# Mutating a helical minibinder against the RimO N-terminal domain

The starting design is a 90-residue minibinder that rests its first and third helices on a largely helical face of its target, the MTTase N-terminal domain of ribosomal protein uS12 methylthiotransferase RimO from Aliarcobacter butzleri.

Target sequence: KTLHMVSLGCTKNLVDSEVMLGRLSDYQLTDDAQNADVIIVNTCGFIDSAKQESINTILSLHEDRKNESVLVMAGCLSERYKEELQKELPEIDVFTGVGDYDRIDELVNEKRS

Starting design: MSRELRRAVRLHRTVLRLSGIEPKDLRAAMRLIASAYLEYKRRSGLSAKEVIFSVISEILRIYRENPGFDASDPEDFRAAYEEILRRLLQ

This is the structural model for those sequences.
């Protein structure tokens, strides 16, 4: 099973990405997002350009991903705006926030089943 | 409507919400972004991504500098559209 990880933004996002990768260690990393089983975008939302890039990345990945894949939005944009994003981006399968990163494997496995 | 334009409109709607901007008329706001995107893309020849990021940034500036801005008002719409293109094409 394969994982495509996109890390946008700051040093904190890199640390959070490492935690999630540790919990998903049975996944093989891939650059091929179209065929990945799980796609995680670790977003940044501090400034307007980061919001634009994060949302554009999510929308672009969704357009090209296979139907059975799980699309995860993580990071500070997801954390801060979860409720708004759930309304605006209903195709996202998982939104992660504070406290969720160490159980990301559980969240993903629930959606894959 | 093209795949890129649909994504651009949706991107702008999402960014407006995350920026705390609530247009009085969402359809009119989306018409402004669509109109400016199409014209700037035609005249500049730039990539879809570069065009939409530039247009979104200009529209956000208009909302922030003009708290009473109303895209459904034809005079506001025209003034914003013309200013966006003037600034981007200079």

On binder helix 1, L11, T14 and L18 lie against target I55, while R3, R7, R10, R13 and R17 pair with acidic target residues. Binder helix 3 sets F53, I56 and S57 around target Q52, with a salt bridge on either side. All structures here are predicted, and each binding outcome comes from scoring their interfaces, not from measurement. Each round mutates the reference, meaning the best design so far, and is compared with it.

## Salt bridges and the helix 3 face

Round 1 makes R7E, a large predicted loss. In the reference, binder R7 lies along target L59 and S60 and forms a salt bridge with target E63. The mutant has no reliable docked position, plausibly because glutamate replaces that attraction with repulsion.

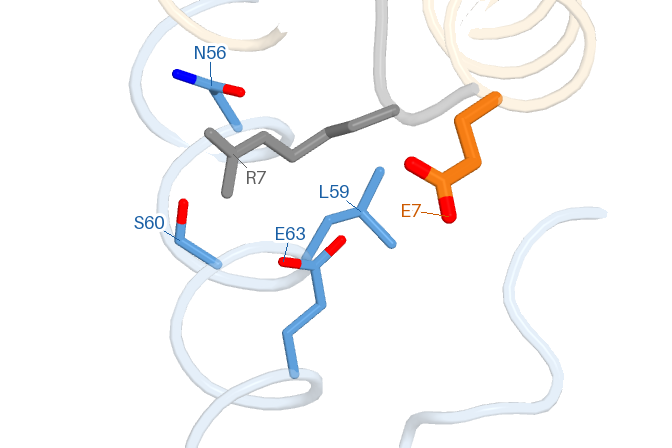
R7E, with the old side chain in gray, the new one in orange, and target N56, L59, S60 and E63 in blue. Throughout, dashed lines are the polar contacts of just the one model drawn; the text counts only contacts that most of the models share.

In round 2, F53D is far inferior by the score. The binder's ring on helix 3 covers target Q52, E53 and N56, whereas aspartate only grazes Q52. Binder L60 picks up target D48, but binder K49 loses its salt bridge to target E53, and binder S57 its hydrogen bond to target Q52. Lost packing and a new acid near an acidic surface probably both contribute.

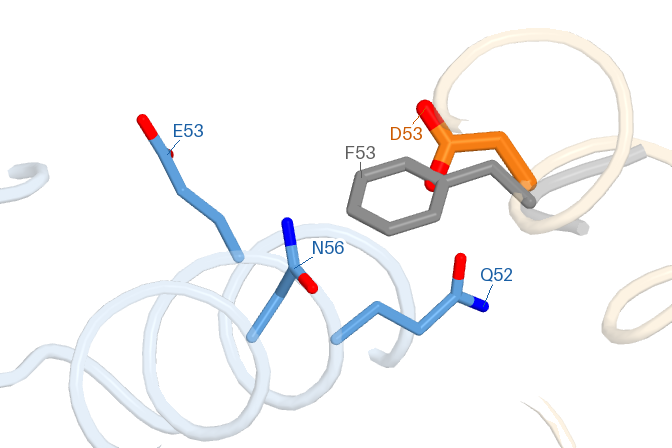
F53D beside target Q52, E53 and N56.

Round 3 tries R64E, and predicted binding is essentially unchanged. The salt bridge from helix 3 to target D48 disappears, as does a backbone hydrogen bond between binder L18 and target Y81. Neither seems to count for much, and the reference keeps R64.

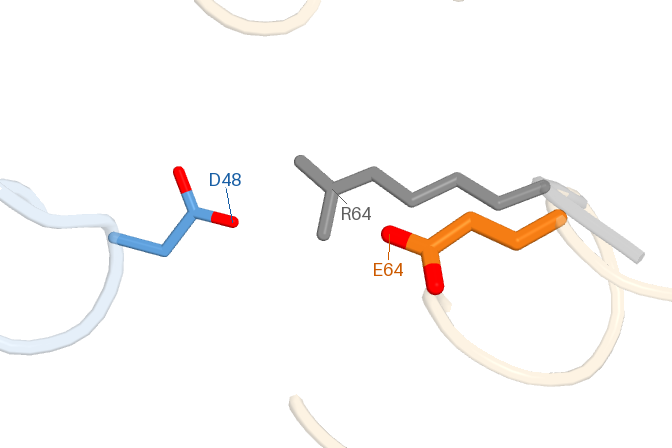
R64E with target D48.

F53W, in round 4, is predicted to impair binding severely. Tryptophan keeps the position aromatic, yet the complex can no longer be modelled with confidence. The larger ring may not fit where phenylalanine meets target Q52, E53 and N56.

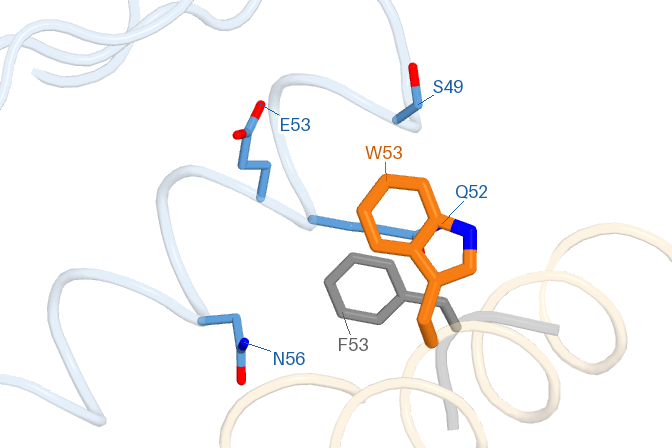
F53W with target S49, Q52, E53 and N56.

## Around target Q52 and I55

Round 5 introduces T14M, which is computed to be strongly unfavorable. Binder T14 sits against target I55 from helix 1, and with methionine there is no trustworthy arrangement of the two chains. The space here may admit only a short side chain.

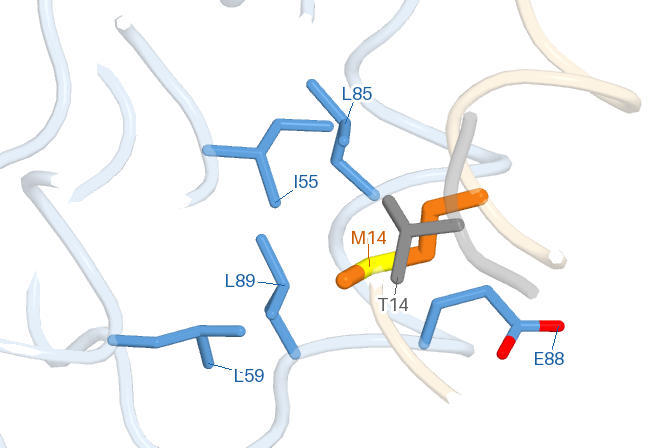
T14M among target I55, L59, L85, E88 and L89.

With F53L in round 6, predicted binding is greatly reduced. Leucine still meets target Q52 but gives up target E53 and N56. The binder also loses the K49 salt bridge and the L18 backbone hydrogen bond. Together with aspartate and tryptophan, this suggests that the site depends on the size and flat shape of phenylalanine, beyond hydrophobicity alone.

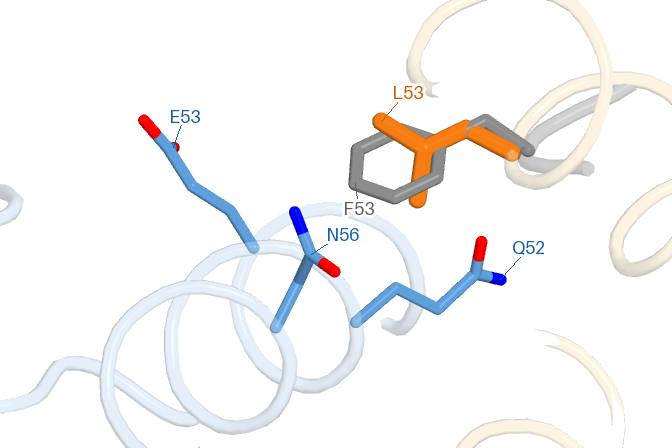
F53L next to target Q52, E53 and N56.

Round 7 tests R17D and gives a large predicted loss. Binder R17, on helix 1, lies against target E84 and E88 and pairs with the latter. The mutant cannot be placed with confidence, and repulsion between aspartate and those glutamates is a likely cause.

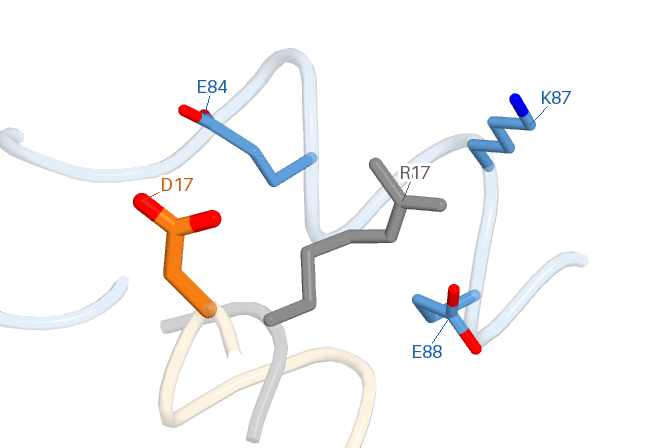
R17D laid onto the earlier design's pose, with target E84, K87 and E88.

In round 8, S57Q is far inferior by the score. The binder's serine on helix 3 hydrogen-bonds to target Q52, while glutamine only brushes target S49 and Q52. The salt bridge from binder K49 goes too. A longer polar side chain apparently cannot reproduce this close contact.

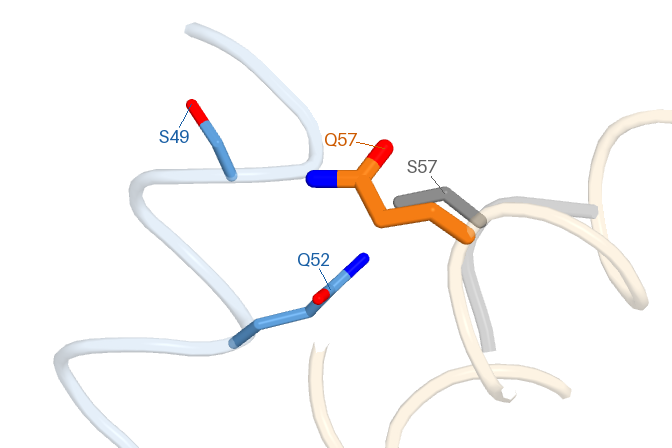
S57Q with target S49 and Q52.

L18D, the mutation in round 9, is computed to be highly unfavorable. Binder L18 nestles among target I55, L77, Y81 and L85, and the aspartate variant yields no dependable binding mode. Stripping water from a charge to set it in this hydrophobic patch would be costly. The starting design remains the reference.

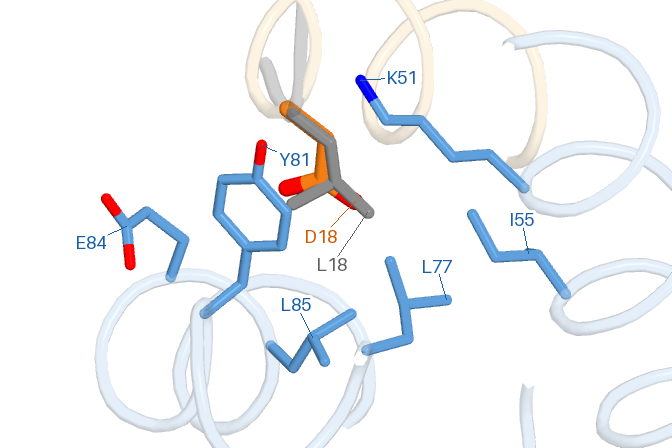
L18D laid onto the earlier design's pose, with target K51, I55, L77, Y81, E84 and L85.

## Helix 2 and the polar contacts of helix 1

Round 10 makes I33F, and predicted binding is improved. This binder position is on helix 2, and neither side chain keeps a lasting contact with the target, so the contacts do not explain the gain. An effect on the binder's own packing is possible. I33F is carried forward.

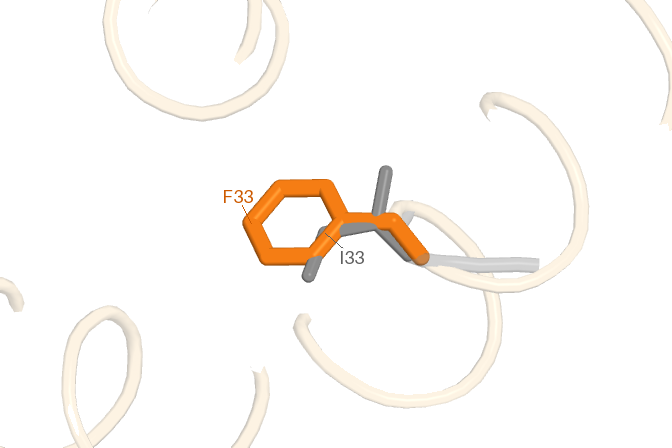
I33F, with no target residue close enough to be drawn.

In round 11, R7T is inferior to the new reference by the score. Threonine keeps the contact with target L59 but loses both the packing and the salt bridge with target E63. It is probably too short to engage that acid.

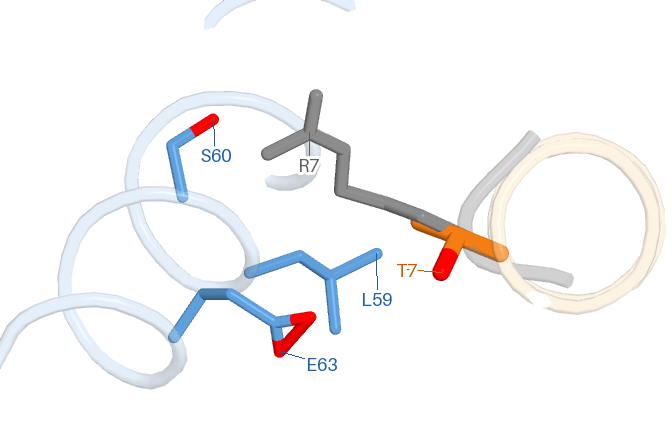
R7T beside target L59, S60 and E63.

Round 12 tries R17P, which is predicted to impair binding sharply. The arginine's contacts with target E84 and E88 give way to a complex too uncertain to interpret. Proline lacks the backbone NH needed for helical hydrogen bonding, so it may distort helix 1 right beside binder L18.

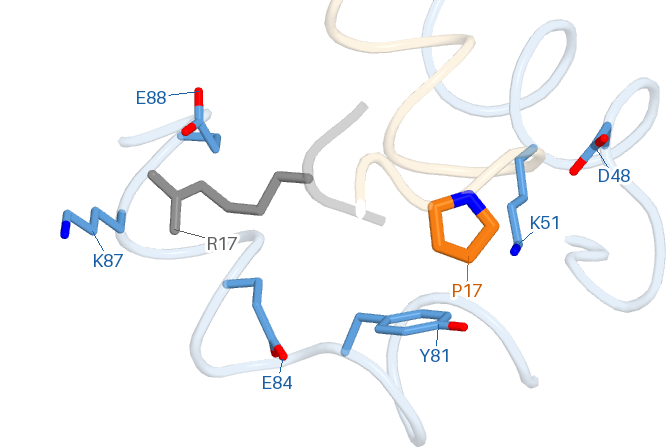
R17P laid onto the earlier design's pose, with target residues including Y81, E84, K87 and E88.

R7H, in round 13, brings a large predicted gain. Histidine gives up the salt bridge but hydrogen-bonds to both target N56 and E63, while lying against target L59, S60 and E63. Binder R13 also settles against target E88. A compact ring with two polar nitrogens seems to suit this partly polar site better than a long, flexible cation. The reference now carries I33F and R7H.

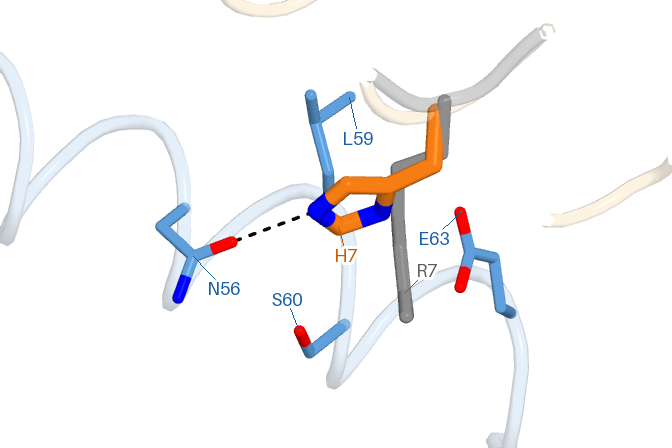
R7H with target N56, L59, S60 and E63.

## The packing face of helix 1

Round 14 introduces T14V and leaves predicted binding about the same. Valine touches target I55 and E88 just as threonine does, although binder R13 loses its packing against target E88. Considered alongside methionine, this suggests that size matters more here than the hydroxyl. The reference retains T14.

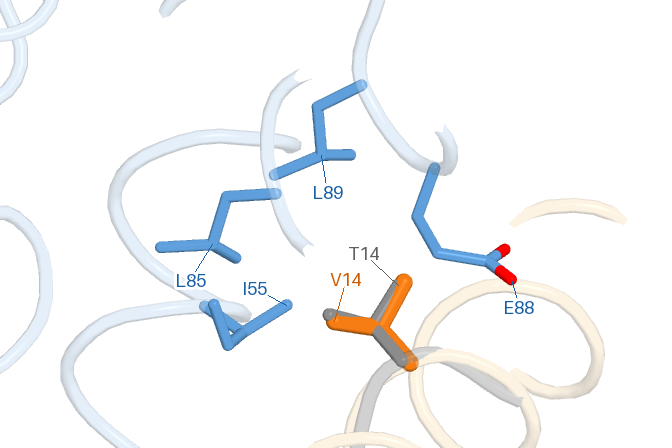
T14V among target I55, L85, E88 and L89.

In round 15, H7F is computed to be strongly unfavorable. Phenylalanine covers the same target residues, L59, S60 and E63, but cannot form histidine's hydrogen bonds to target N56 and E63. Binder T14 also loses touch with target E88. The advantage of histidine therefore appears to depend on its polar atoms.

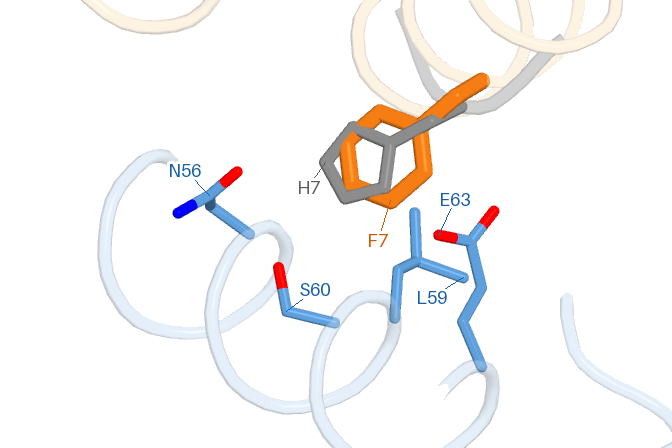
H7F with target N56, L59, S60 and E63.

Round 16 tests V15M, which is superior by the score. Binder V15 touches only target Q52, whereas methionine extends to target D48 and K51 as well. The flexible chain probably benefits from lying along the carbon portions of these polar residues. The predicted gain comes even though binder L18 loses backbone hydrogen bonds to target K51 and Y81, and binder L60 leaves target D48. V15M joins the reference.

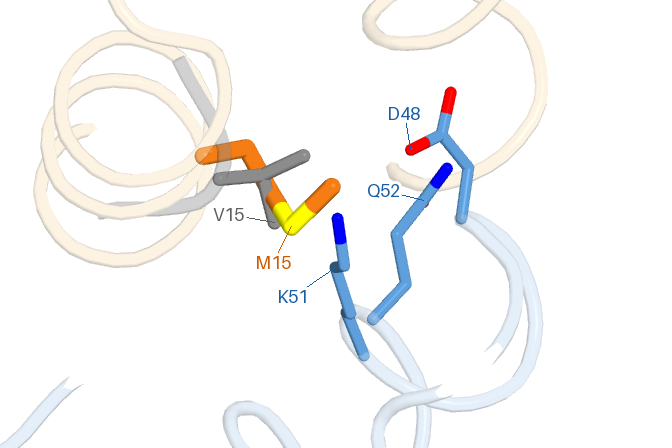
V15M beside target D48, K51 and Q52.

With L18F in round 17, predicted binding is greatly reduced. Leucine in the reference contacts target L77, Y81 and L85, and phenylalanine adds target K51, I55 and E84. On helix 3, however, binder S57 loses its hydrogen bond to target Q52. The bulkier ring may shift how the binder sits, so touching more residues need not mean a better fit.

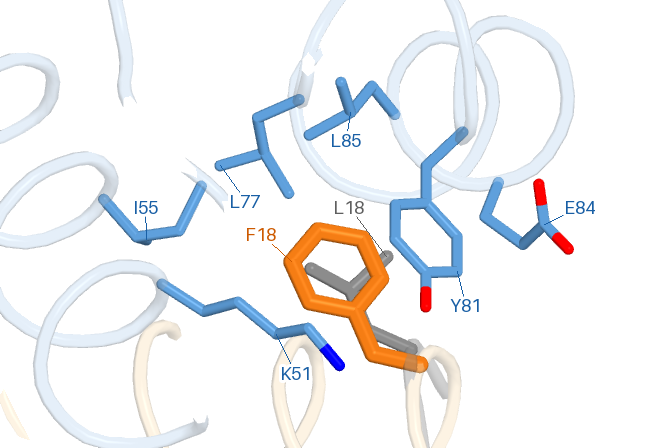
L18F among target K51, I55, L77, Y81, E84 and L85.

Round 18 makes R17A, which is about neutral by the score. Alanine still touches target E88 but gives up the salt bridge and the contacts with target E84 and K87. It also removes a positive charge near target K87, which may offset those losses. The predicted losses with aspartate and proline thus probably reflect what they introduce more than the absence of arginine. The reference keeps R17.

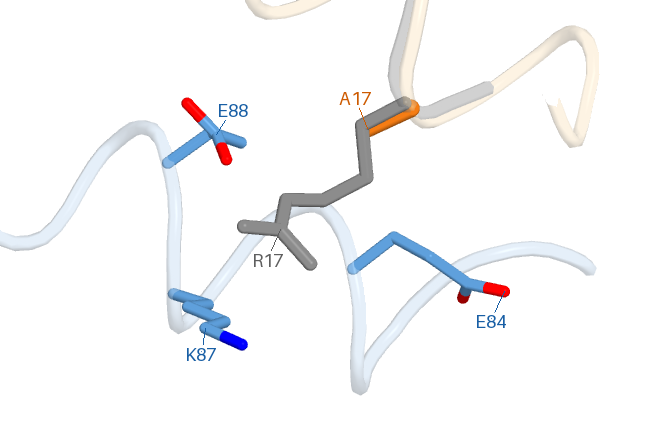
R17A with target E84, K87 and E88.

## The whole interface

The best design combines R7H, V15M and I33F. It is far superior to the starting design by the score, and its interface is predicted with confidence.

Final design: MSRELRHAVRLHRTMLRLSGIEPKDLRAAMRLFASAYLEYKRRSGLSAKEVIFSVISEILRIYRENPGFDASDPEDFRAAYEEILRRLLQ

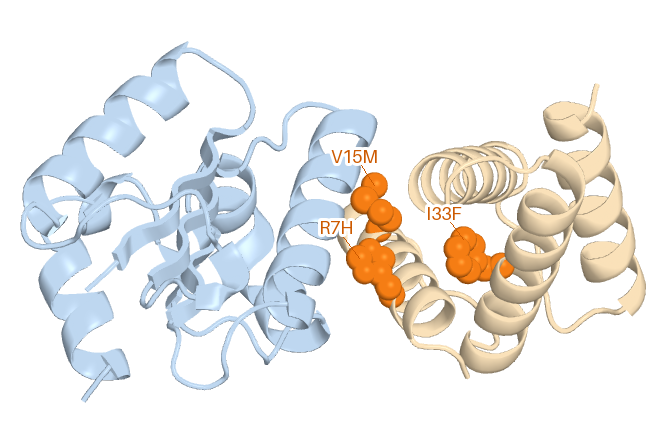
The whole final complex, with the target in pale blue, the binder in pale orange, and side chains that differ from the start as orange spheres.

On binder helix 1, the predictions favor histidine at position 7, where it both packs and hydrogen-bonds between target N56 and E63. They favor a short side chain at 14, either threonine or valine, methionine at 15 to reach target D48, K51 and Q52, and leucine at 18 for the patch formed by target L77, Y81 and L85. Binder R10, L11 and R13 also keep their contacts, but no mutation tests them.

On binder helix 3, they favor phenylalanine at 53 and a small hydrogen-bonding serine at 57, both addressing target Q52. Phenylalanine at binder position 33 helps the score without a lasting target contact, while the salt bridges from binder R17 and R64 each appear dispensable.

The predictions argue against acids at binder positions 7, 17, 18 and 53, proline at 17, and larger side chains at 14, 18, 53 and 57. They also disfavor trimming the ring at 53 to leucine, or giving position 7 a side chain that makes no polar contact with target E63.